Designing a nanobody against MsrA: which side chains suit the site

How does a small protein hold on to a surface that is part aromatic, part charged and part almost bare of side chains? The target is MsrA, an archaeal peptide methionine sulfoxide reductase, an enzyme that repairs oxidized methionine; the chain shown may be one domain of it. The binder is a nanobody, a single antibody domain that reaches its target mostly through three loops, CDR1, CDR2 and CDR3.

Target sequence, MsrA: MERAVFGGGCFWCVEGAFKQLKGVHSALPGYAGGEDPSPTYESVCRGKTGHAEVVEVMFDAEEISYSTLLEVFFTVHDPTQLNRQGNDIGTQYRSAIYTTSPSQDETAREISKQMQAYWKQPIVTEIAPLSNYHEAEPYHHDYYARNPNQGYCMAVVGPKLRKVRQKHAHLYRQ
Starting binder sequence, nanobody: QVQLQESGGGLVQAGGSLRLSCAASGSISHFHMFGWYRQAPGKQREFVAISLIGGSFPAGSVKGRFTISRDNAKNTVYLQMNSLEPEDTAVYYCNVFQGRPHYWGQGTQVTVSA

Residues are numbered sequentially along each chain, not by an antibody scheme. The structures are computed, and every effect on binding described here is presumably a reasonable guess from a structure prediction model, not a measurement.

The target's site offers aromatic rings (Trp12, Tyr41, Tyr93, Tyr139, Tyr143, Tyr152), acids (Glu42, Asp88), a base (Arg46) and a small, flat stretch around Gly151, Ala155 and Val156. In the starting model, the binder's CDR2 lies along target Asn87, Ile89 and Tyr152, its framework residues Tyr37 and Phe47 meet the stretch around Gly151, and its CDR3 reaches Tyr139 and Gln150.

Problem: The mutation F97L replaces an aromatic ring in CDR3 with a smaller, greasy side chain. Would this variant be preferred over the starting design for engaging the target?
Solution: No, the starting design is predicted to bind better. Its Phe97 only grazes target Gln150, and Leu97 has no dependable placement in the model. So slight a contact does not explain the result.

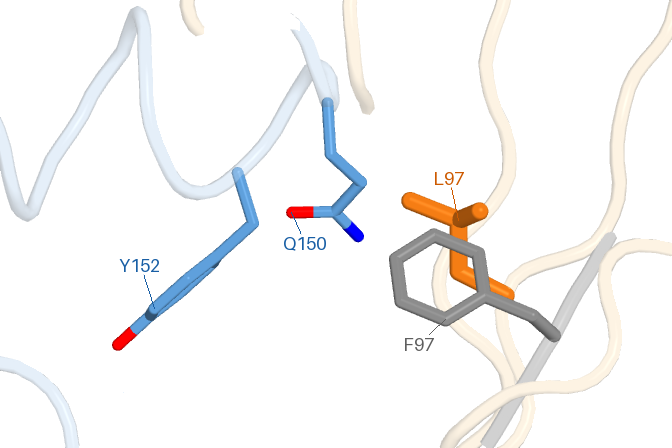
The F97L mutation laid onto the earlier design's pose, near target Gln150 and Tyr152, with the old side chain gray, the new one orange and target residues blue. Each close-up shows one of several predicted models, with close polar atoms joined by dashes; only those that persist from model to model count as bonds in the text.

Problem: The G55S/G99V variant adds a small polar side chain in CDR2 and a branched, greasy one in CDR3. In what direction, if any, does it move binding?
Solution: Downward, by prediction, so the starting design remains the best design so far. Gly55 lightly touches target Asn87, and Gly99 lightly touches Tyr41 and Tyr139; neither replacement is placed with confidence. The two mutations come together, so the loss cannot be assigned to either.

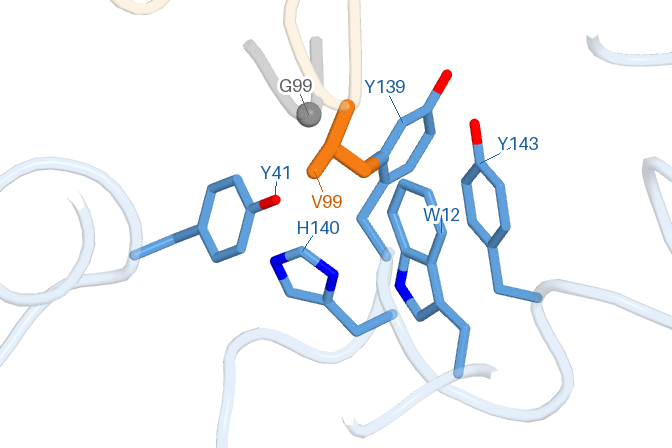
The G99V mutation beside target Trp12, Tyr41, Tyr139, His140 and Tyr143.

Problem: R100H exchanges a long, charged CDR3 side chain for a smaller aromatic one. Is this variant worse at binding than the best design so far?
Solution: No, it is predicted to be better, and His100 is carried forward. Both Arg100 and His100 pack against target Tyr139, perhaps more comfortably as ring against ring. Elsewhere, the binder's Phe97 now reaches Trp12, Ile50 reaches Gly151 and His30 reaches Arg46, while Phe31 lets go of Cys45 and Arg46.

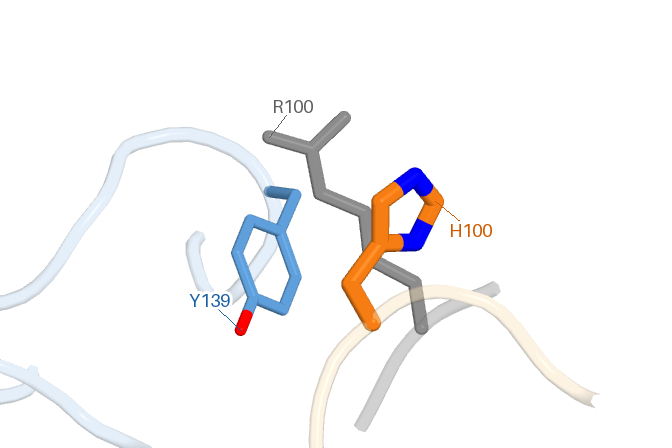
The R100H mutation beside target Tyr139.

Problem: G99D places a negative charge in CDR3, next to the new His100. Would the variant be preferred over the best design so far?
Solution: No, the best design so far is predicted to bind much better. Gly99 lies lightly against target Tyr41 and Glu42, and Asp99 has no settled position. An acid brought near Glu42 probably meets repulsion, since like charges repel.

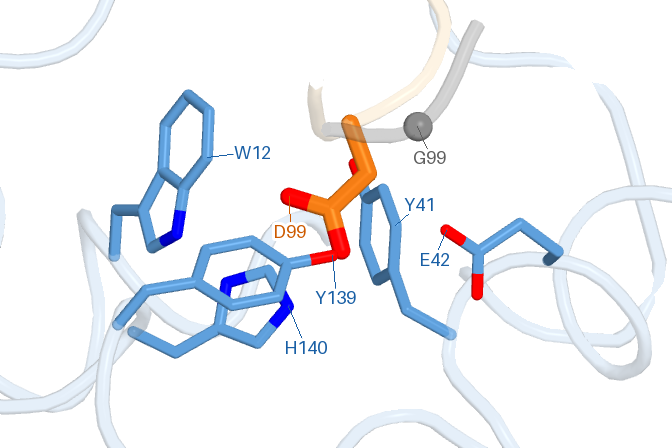
The G99D mutation laid onto the earlier design's pose, near target Trp12, Tyr41, Glu42, Tyr139 and His140.

Problem: F97S trims the CDR3 phenylalanine to a small, polar serine. In what direction does binding go?
Solution: Sharply downward, according to the model, and Phe97 stays. In the best design so far, that ring packs on target Trp12 and Tyr41. Serine is too small and too polar to replace a ring between aromatics, which probably accounts for the loss, though the model does not place Ser97 reliably.

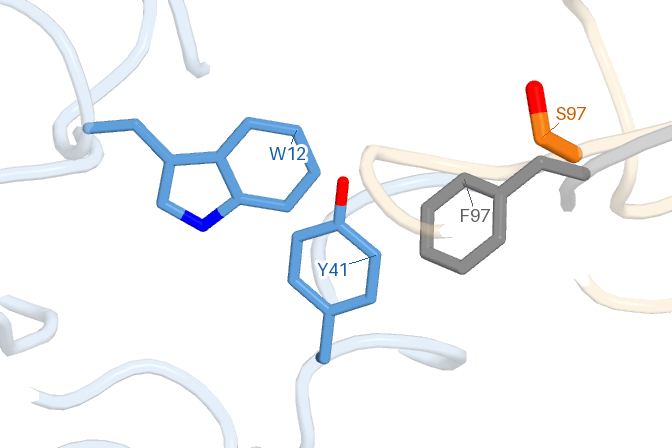
The F97S mutation laid onto the earlier design's pose, near target Trp12 and Tyr41.

Problem: H32K puts a long, positively charged side chain in CDR1 in place of histidine. Is the variant worse than the best design so far?
Solution: No, it is predicted to be better, and Lys32 is carried forward. His32 makes a hydrogen bond to target Tyr93. Lys32 keeps one there, adds a salt bridge with Asp88 and packs along Trp12 and Tyr152. The likely advantage is charge: a base now faces an acid.

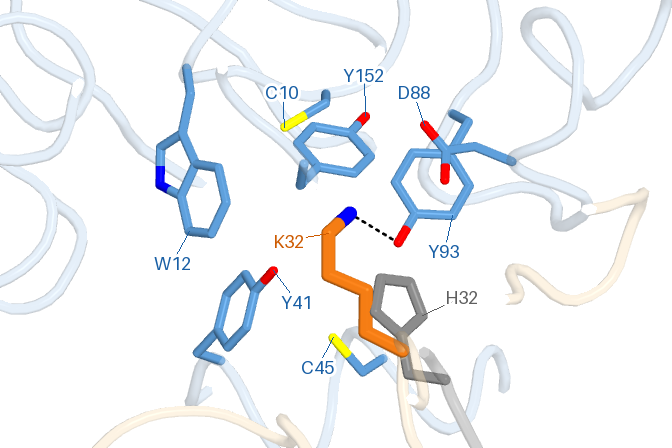
The H32K mutation among target Cys10, Trp12, Tyr41, Cys45, Asp88, Tyr93 and Tyr152.

Problem: The S56T/F57L variant changes two neighbors in CDR2, making one slightly larger and turning the other from aromatic to aliphatic. Would it be preferred over the best design so far?
Solution: Yes, it is predicted to bind better, and both mutations are carried forward as a pair. The contacts do not readily say why. Phe57 packs on target Asn87, Ala155 and Val156, whereas Leu57 keeps only Ala155, and Thr56 holds no steady contact. Nearby, the binder's Tyr37 now packs on Gly151 and Phe47 on Ala155, but Lys32 loses its packing on Tyr152 and Phe97 its packing on Tyr139. Nothing here separates the two mutations.

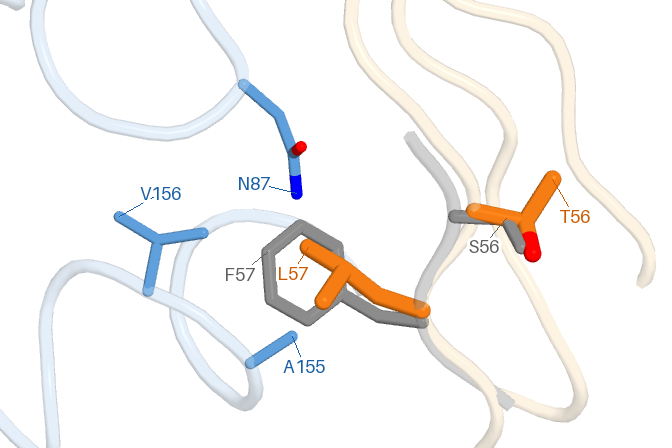
The S56T and F57L mutations beside target Asn87, Ala155 and Val156.

Problem: G99L gives the CDR3 glycine a bulky, greasy side chain. In what direction does it move binding?
Solution: Strongly downward, by prediction, so Gly99 stays. Glycine lightly touches target Tyr41, Glu42 and Tyr139; Leu99 packs on Glu42, a poor match of greasy against charged. The binder's Lys32 also loses its hydrogen bond to Tyr93, although it packs on Tyr152 again.

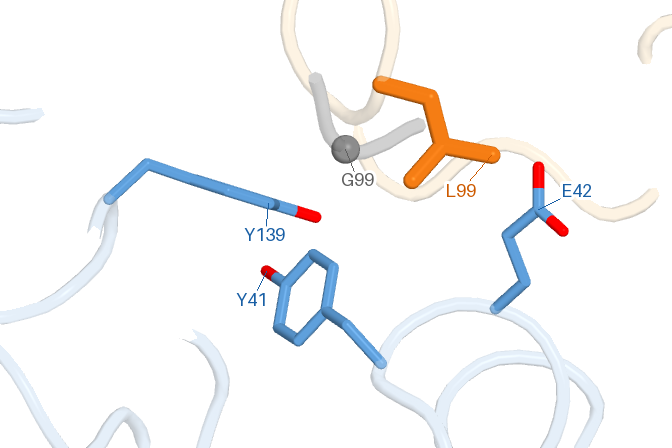
The G99L mutation beside target Tyr41, Glu42 and Tyr139.

Problem: F97L returns, now made in a binder that carries Lys32, Thr56, Leu57 and His100. Is this variant worse than the best design so far?
Solution: Yes, it is predicted to be worse. Phe97 packs on both target Trp12 and Tyr41, while Leu97 keeps only Trp12. Lys32 gains packing on Tyr152, evidently without making up the difference. Leucine is greasy but not aromatic, and it probably serves less well among these rings.

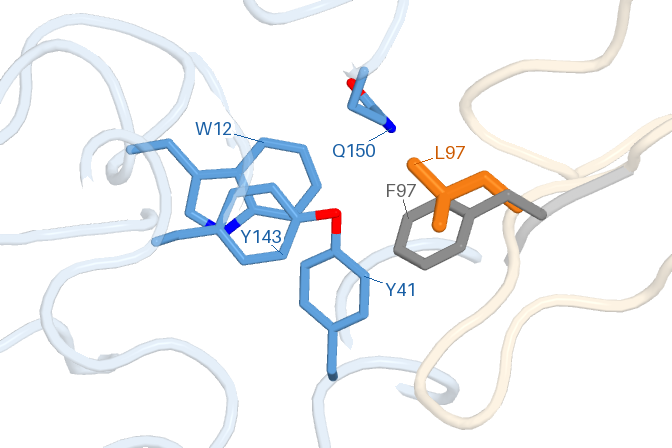
The F97L mutation near target Trp12, Tyr41, Tyr143 and Gln150.

Problem: The H30F/G99L variant joins a larger aromatic ring in CDR1 to leucine in CDR3. Would it be preferred over the best design so far?
Solution: No, the best design so far is predicted to bind far better. Neither His30 nor Phe30 holds a steady contact with the target. Leu99 packs on Tyr41 and His140, so it does find neighbors, yet the prediction is still poor. The pair alone does not show which mutation is responsible.

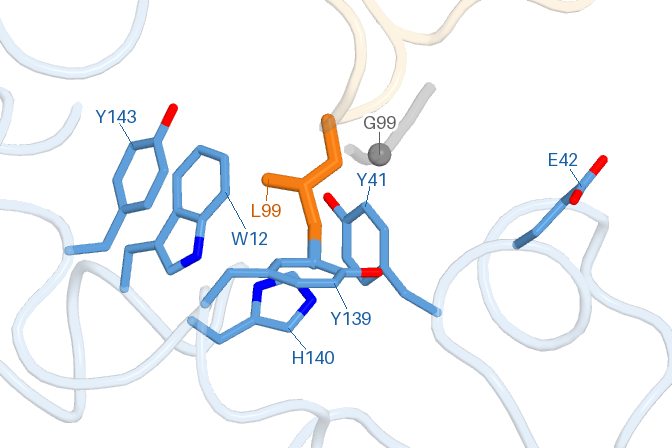
The G99L mutation from the paired variant, near target Trp12, Tyr41, Glu42, Tyr139, His140 and Tyr143.

Problem: H30F now stands by itself in CDR1. In what direction, if any, does it move binding?
Solution: In no clear direction; the prediction stays about level, and the best design so far keeps His30. Phe30 merely brushes target Arg46, where His30 has no steady contact. A side chain at the rim of the interface probably has little to gain or lose.

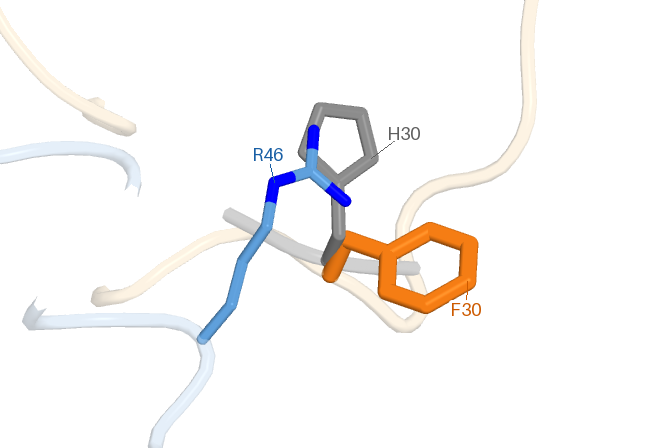
The H30F mutation near target Arg46.

Problem: L52V shortens a greasy side chain in CDR2. Is the variant worse than the best design so far?
Solution: Yes, and by a wide margin in the prediction. Leu52 packs on target Asn87 and Tyr152, while Val52 has no trustworthy position. Valine is smaller, and probably fills this place less well.

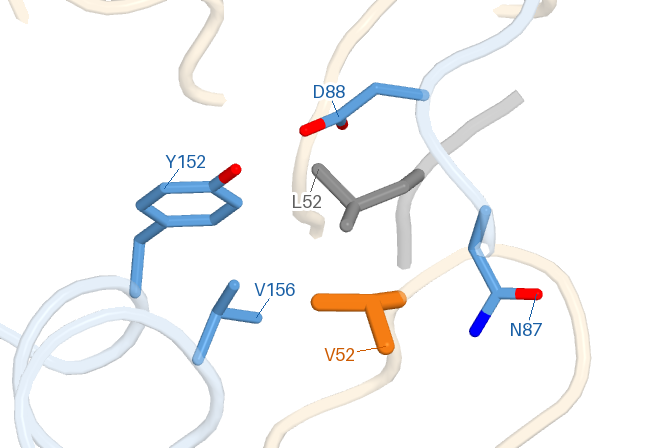
The L52V mutation near target Asn87, Asp88, Tyr152 and Val156.

Problem: G99D is made again, this time with Lys32, Thr56 and Leu57 present. Would it be preferred over the best design so far?
Solution: No, the best design so far is predicted to bind better. Glycine's light touches on target Tyr41, Glu42 and Tyr139 give way to an acid lying close to Glu42. Repulsion between the two negative charges is the likely cost.

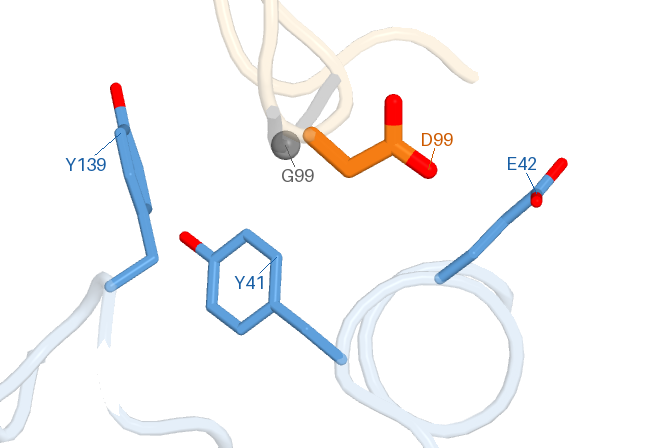
The G99D mutation beside target Tyr41, Glu42 and Tyr139.

Problem: G54R puts a long, charged side chain where CDR2 has a glycine. In what direction does binding move?
Solution: Far downward, in the model's estimate. Gly54 shares a backbone-to-backbone hydrogen bond with target Asn87, and Arg54 is not confidently placed. So large a side chain probably has trouble fitting where the two backbones come this close.

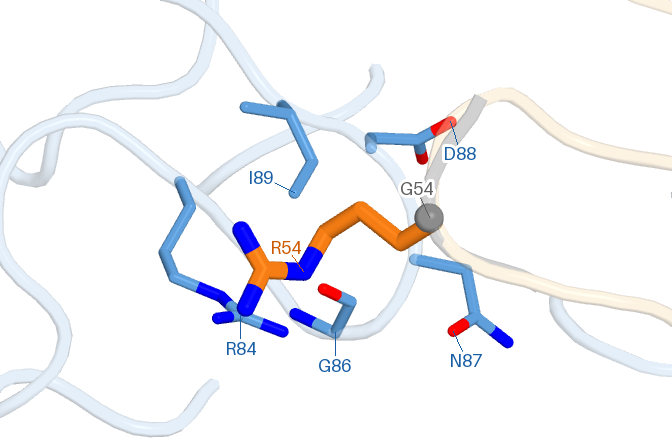
The G54R mutation laid onto the earlier design's pose, near target Arg84, Gly86, Asn87, Asp88 and Ile89.

Problem: The G54R/G55S variant replaces both neighboring glycines of CDR2. Is it worse than the best design so far?
Solution: Yes, it is predicted to be much worse. Gly54 brings the backbone hydrogen bond to target Asn87 and Gly55 a light touch on the same residue; neither new side chain settles. The bulk of Arg54 is enough to suspect, and what Ser55 adds remains unknown.

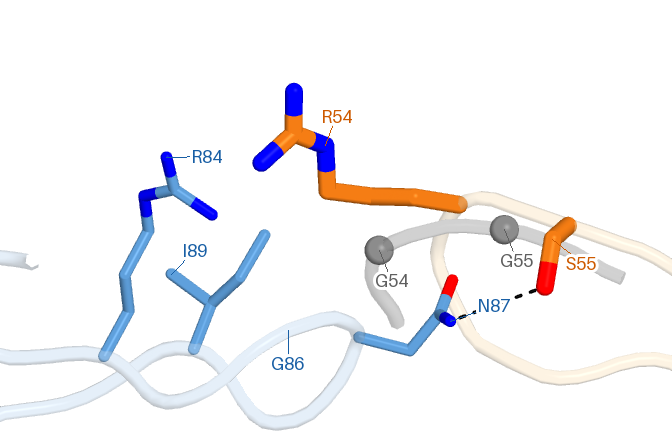
The G54R and G55S mutations near target Arg84, Gly86, Asn87 and Ile89.

Problem: I50V removes a single carbon from a greasy CDR2 side chain. Would this variant be preferred over the best design so far?
Solution: No, the best design so far is predicted to bind far better. Ile50 packs on target Gly151 and Tyr152, while Val50 just grazes Gly151 and loses Tyr152. The smaller side chain probably leaves that contact unfilled.

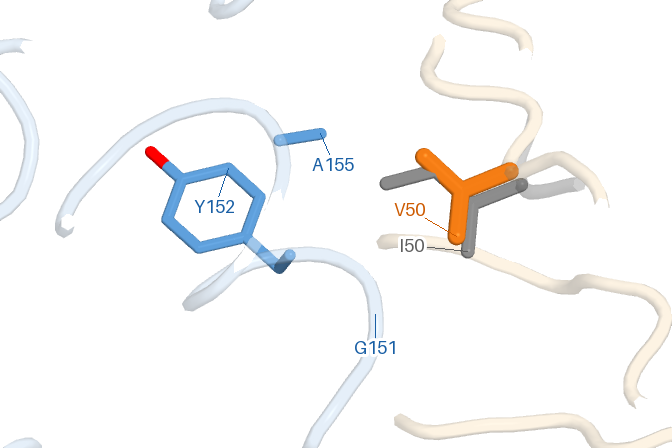
The I50V mutation beside target Gly151, Tyr152 and Ala155.

Problem: The G55S/G99L variant pairs serine in CDR2 with leucine in CDR3. In what direction does it move binding?
Solution: Well downward, by prediction, even though both newcomers find contacts. Ser55 packs on target Asn87 and hydrogen-bonds to its backbone; Leu99 packs on Glu137, Tyr139 and His140. Meanwhile Gly54 loses its backbone bond to Asn87, Lys32 its bond to Tyr93, and Phe47 its packing on Met154. New contacts appear to come at the expense of established ones, but the pair does not reveal which mutation costs what.

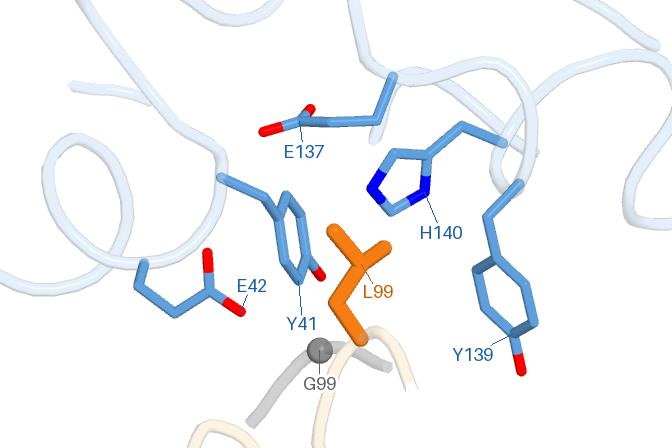
The G99L mutation from the paired variant, near target Tyr41, Glu42, Glu137, Tyr139 and His140.

Problem: I53Y replaces a greasy CDR2 side chain with a larger ring bearing a hydroxyl. Is the variant worse than the best design so far?
Solution: Yes, far worse by prediction. Ile53 packs on target Ile89, one aliphatic side chain against another, and Tyr53 has no dependable position. The larger, more polar ring is probably a poor substitute there.

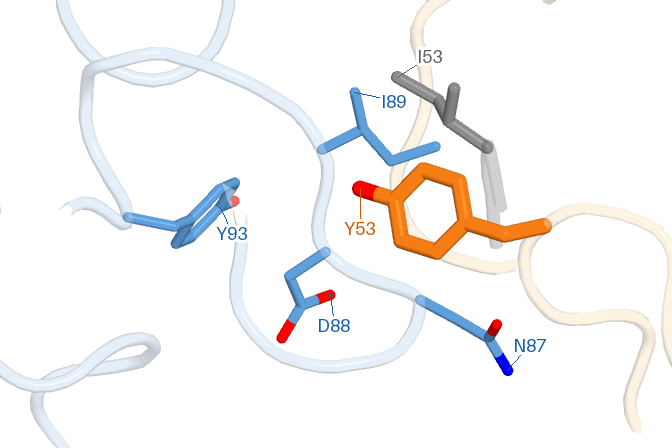
The I53Y mutation near target Asn87, Asp88, Ile89 and Tyr93.

The overall best is therefore the design carrying H32K, S56T, F57L and R100H, predicted to bind far better than the start, with moderate confidence in its modelled interface.

Final binder sequence, nanobody: QVQLQESGGGLVQAGGSLRLSCAASGSISHFKMFGWYRQAPGKQREFVAISLIGGTLPAGSVKGRFTISRDNAKNTVYLQMNSLEPEDTAVYYCNVFQGHPHYWGQGTQVTVSA

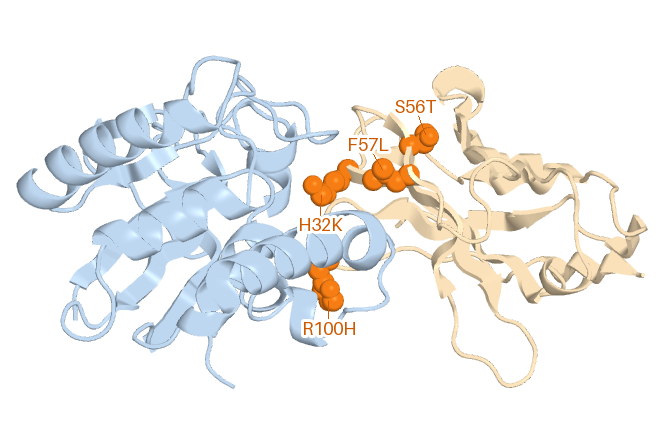
The whole final complex, with the target pale blue, the binder pale orange and the side chains that differ from the start shown as orange spheres.

What, then, does this target want from a binder? The predictions favor a base at position 32, where lysine can pair with target Asp88 and still bond to Tyr93. They favor a large aromatic at 97, against Trp12 and Tyr41: leucine does worse and serine much worse. At 100, histidine is preferred to arginine beside Tyr139.

In CDR2, the predictions favor keeping greasy side chains of the right size: Ile50 against Gly151 and Tyr152, Leu52 against Asn87 and Tyr152, and Ile53 against Ile89. Even a small trim at 50 or 52 is costly. Thr56 and Leu57 help as a pair, with the credit undivided. Framework residues Tyr37 and Phe47, never varied here, cover the stretch from Gly151 to Ala155.

The glycines deserve equal care. Gly54 sits at a backbone contact with Asn87, and arginine there is strongly disfavored. Gly99 is best left bare: aspartate and leucine each fare worse alone, and valine has been seen only alongside G55S. Serine at 55 appears only in variants that fare worse, always with a partner, so its own effect stays open. Position 30 seems tolerant, at least of phenylalanine. The pattern to avoid is an acid near Glu42, bulk in place of the glycines at 54 and 99, and any loss of fit in the greasy center of CDR2.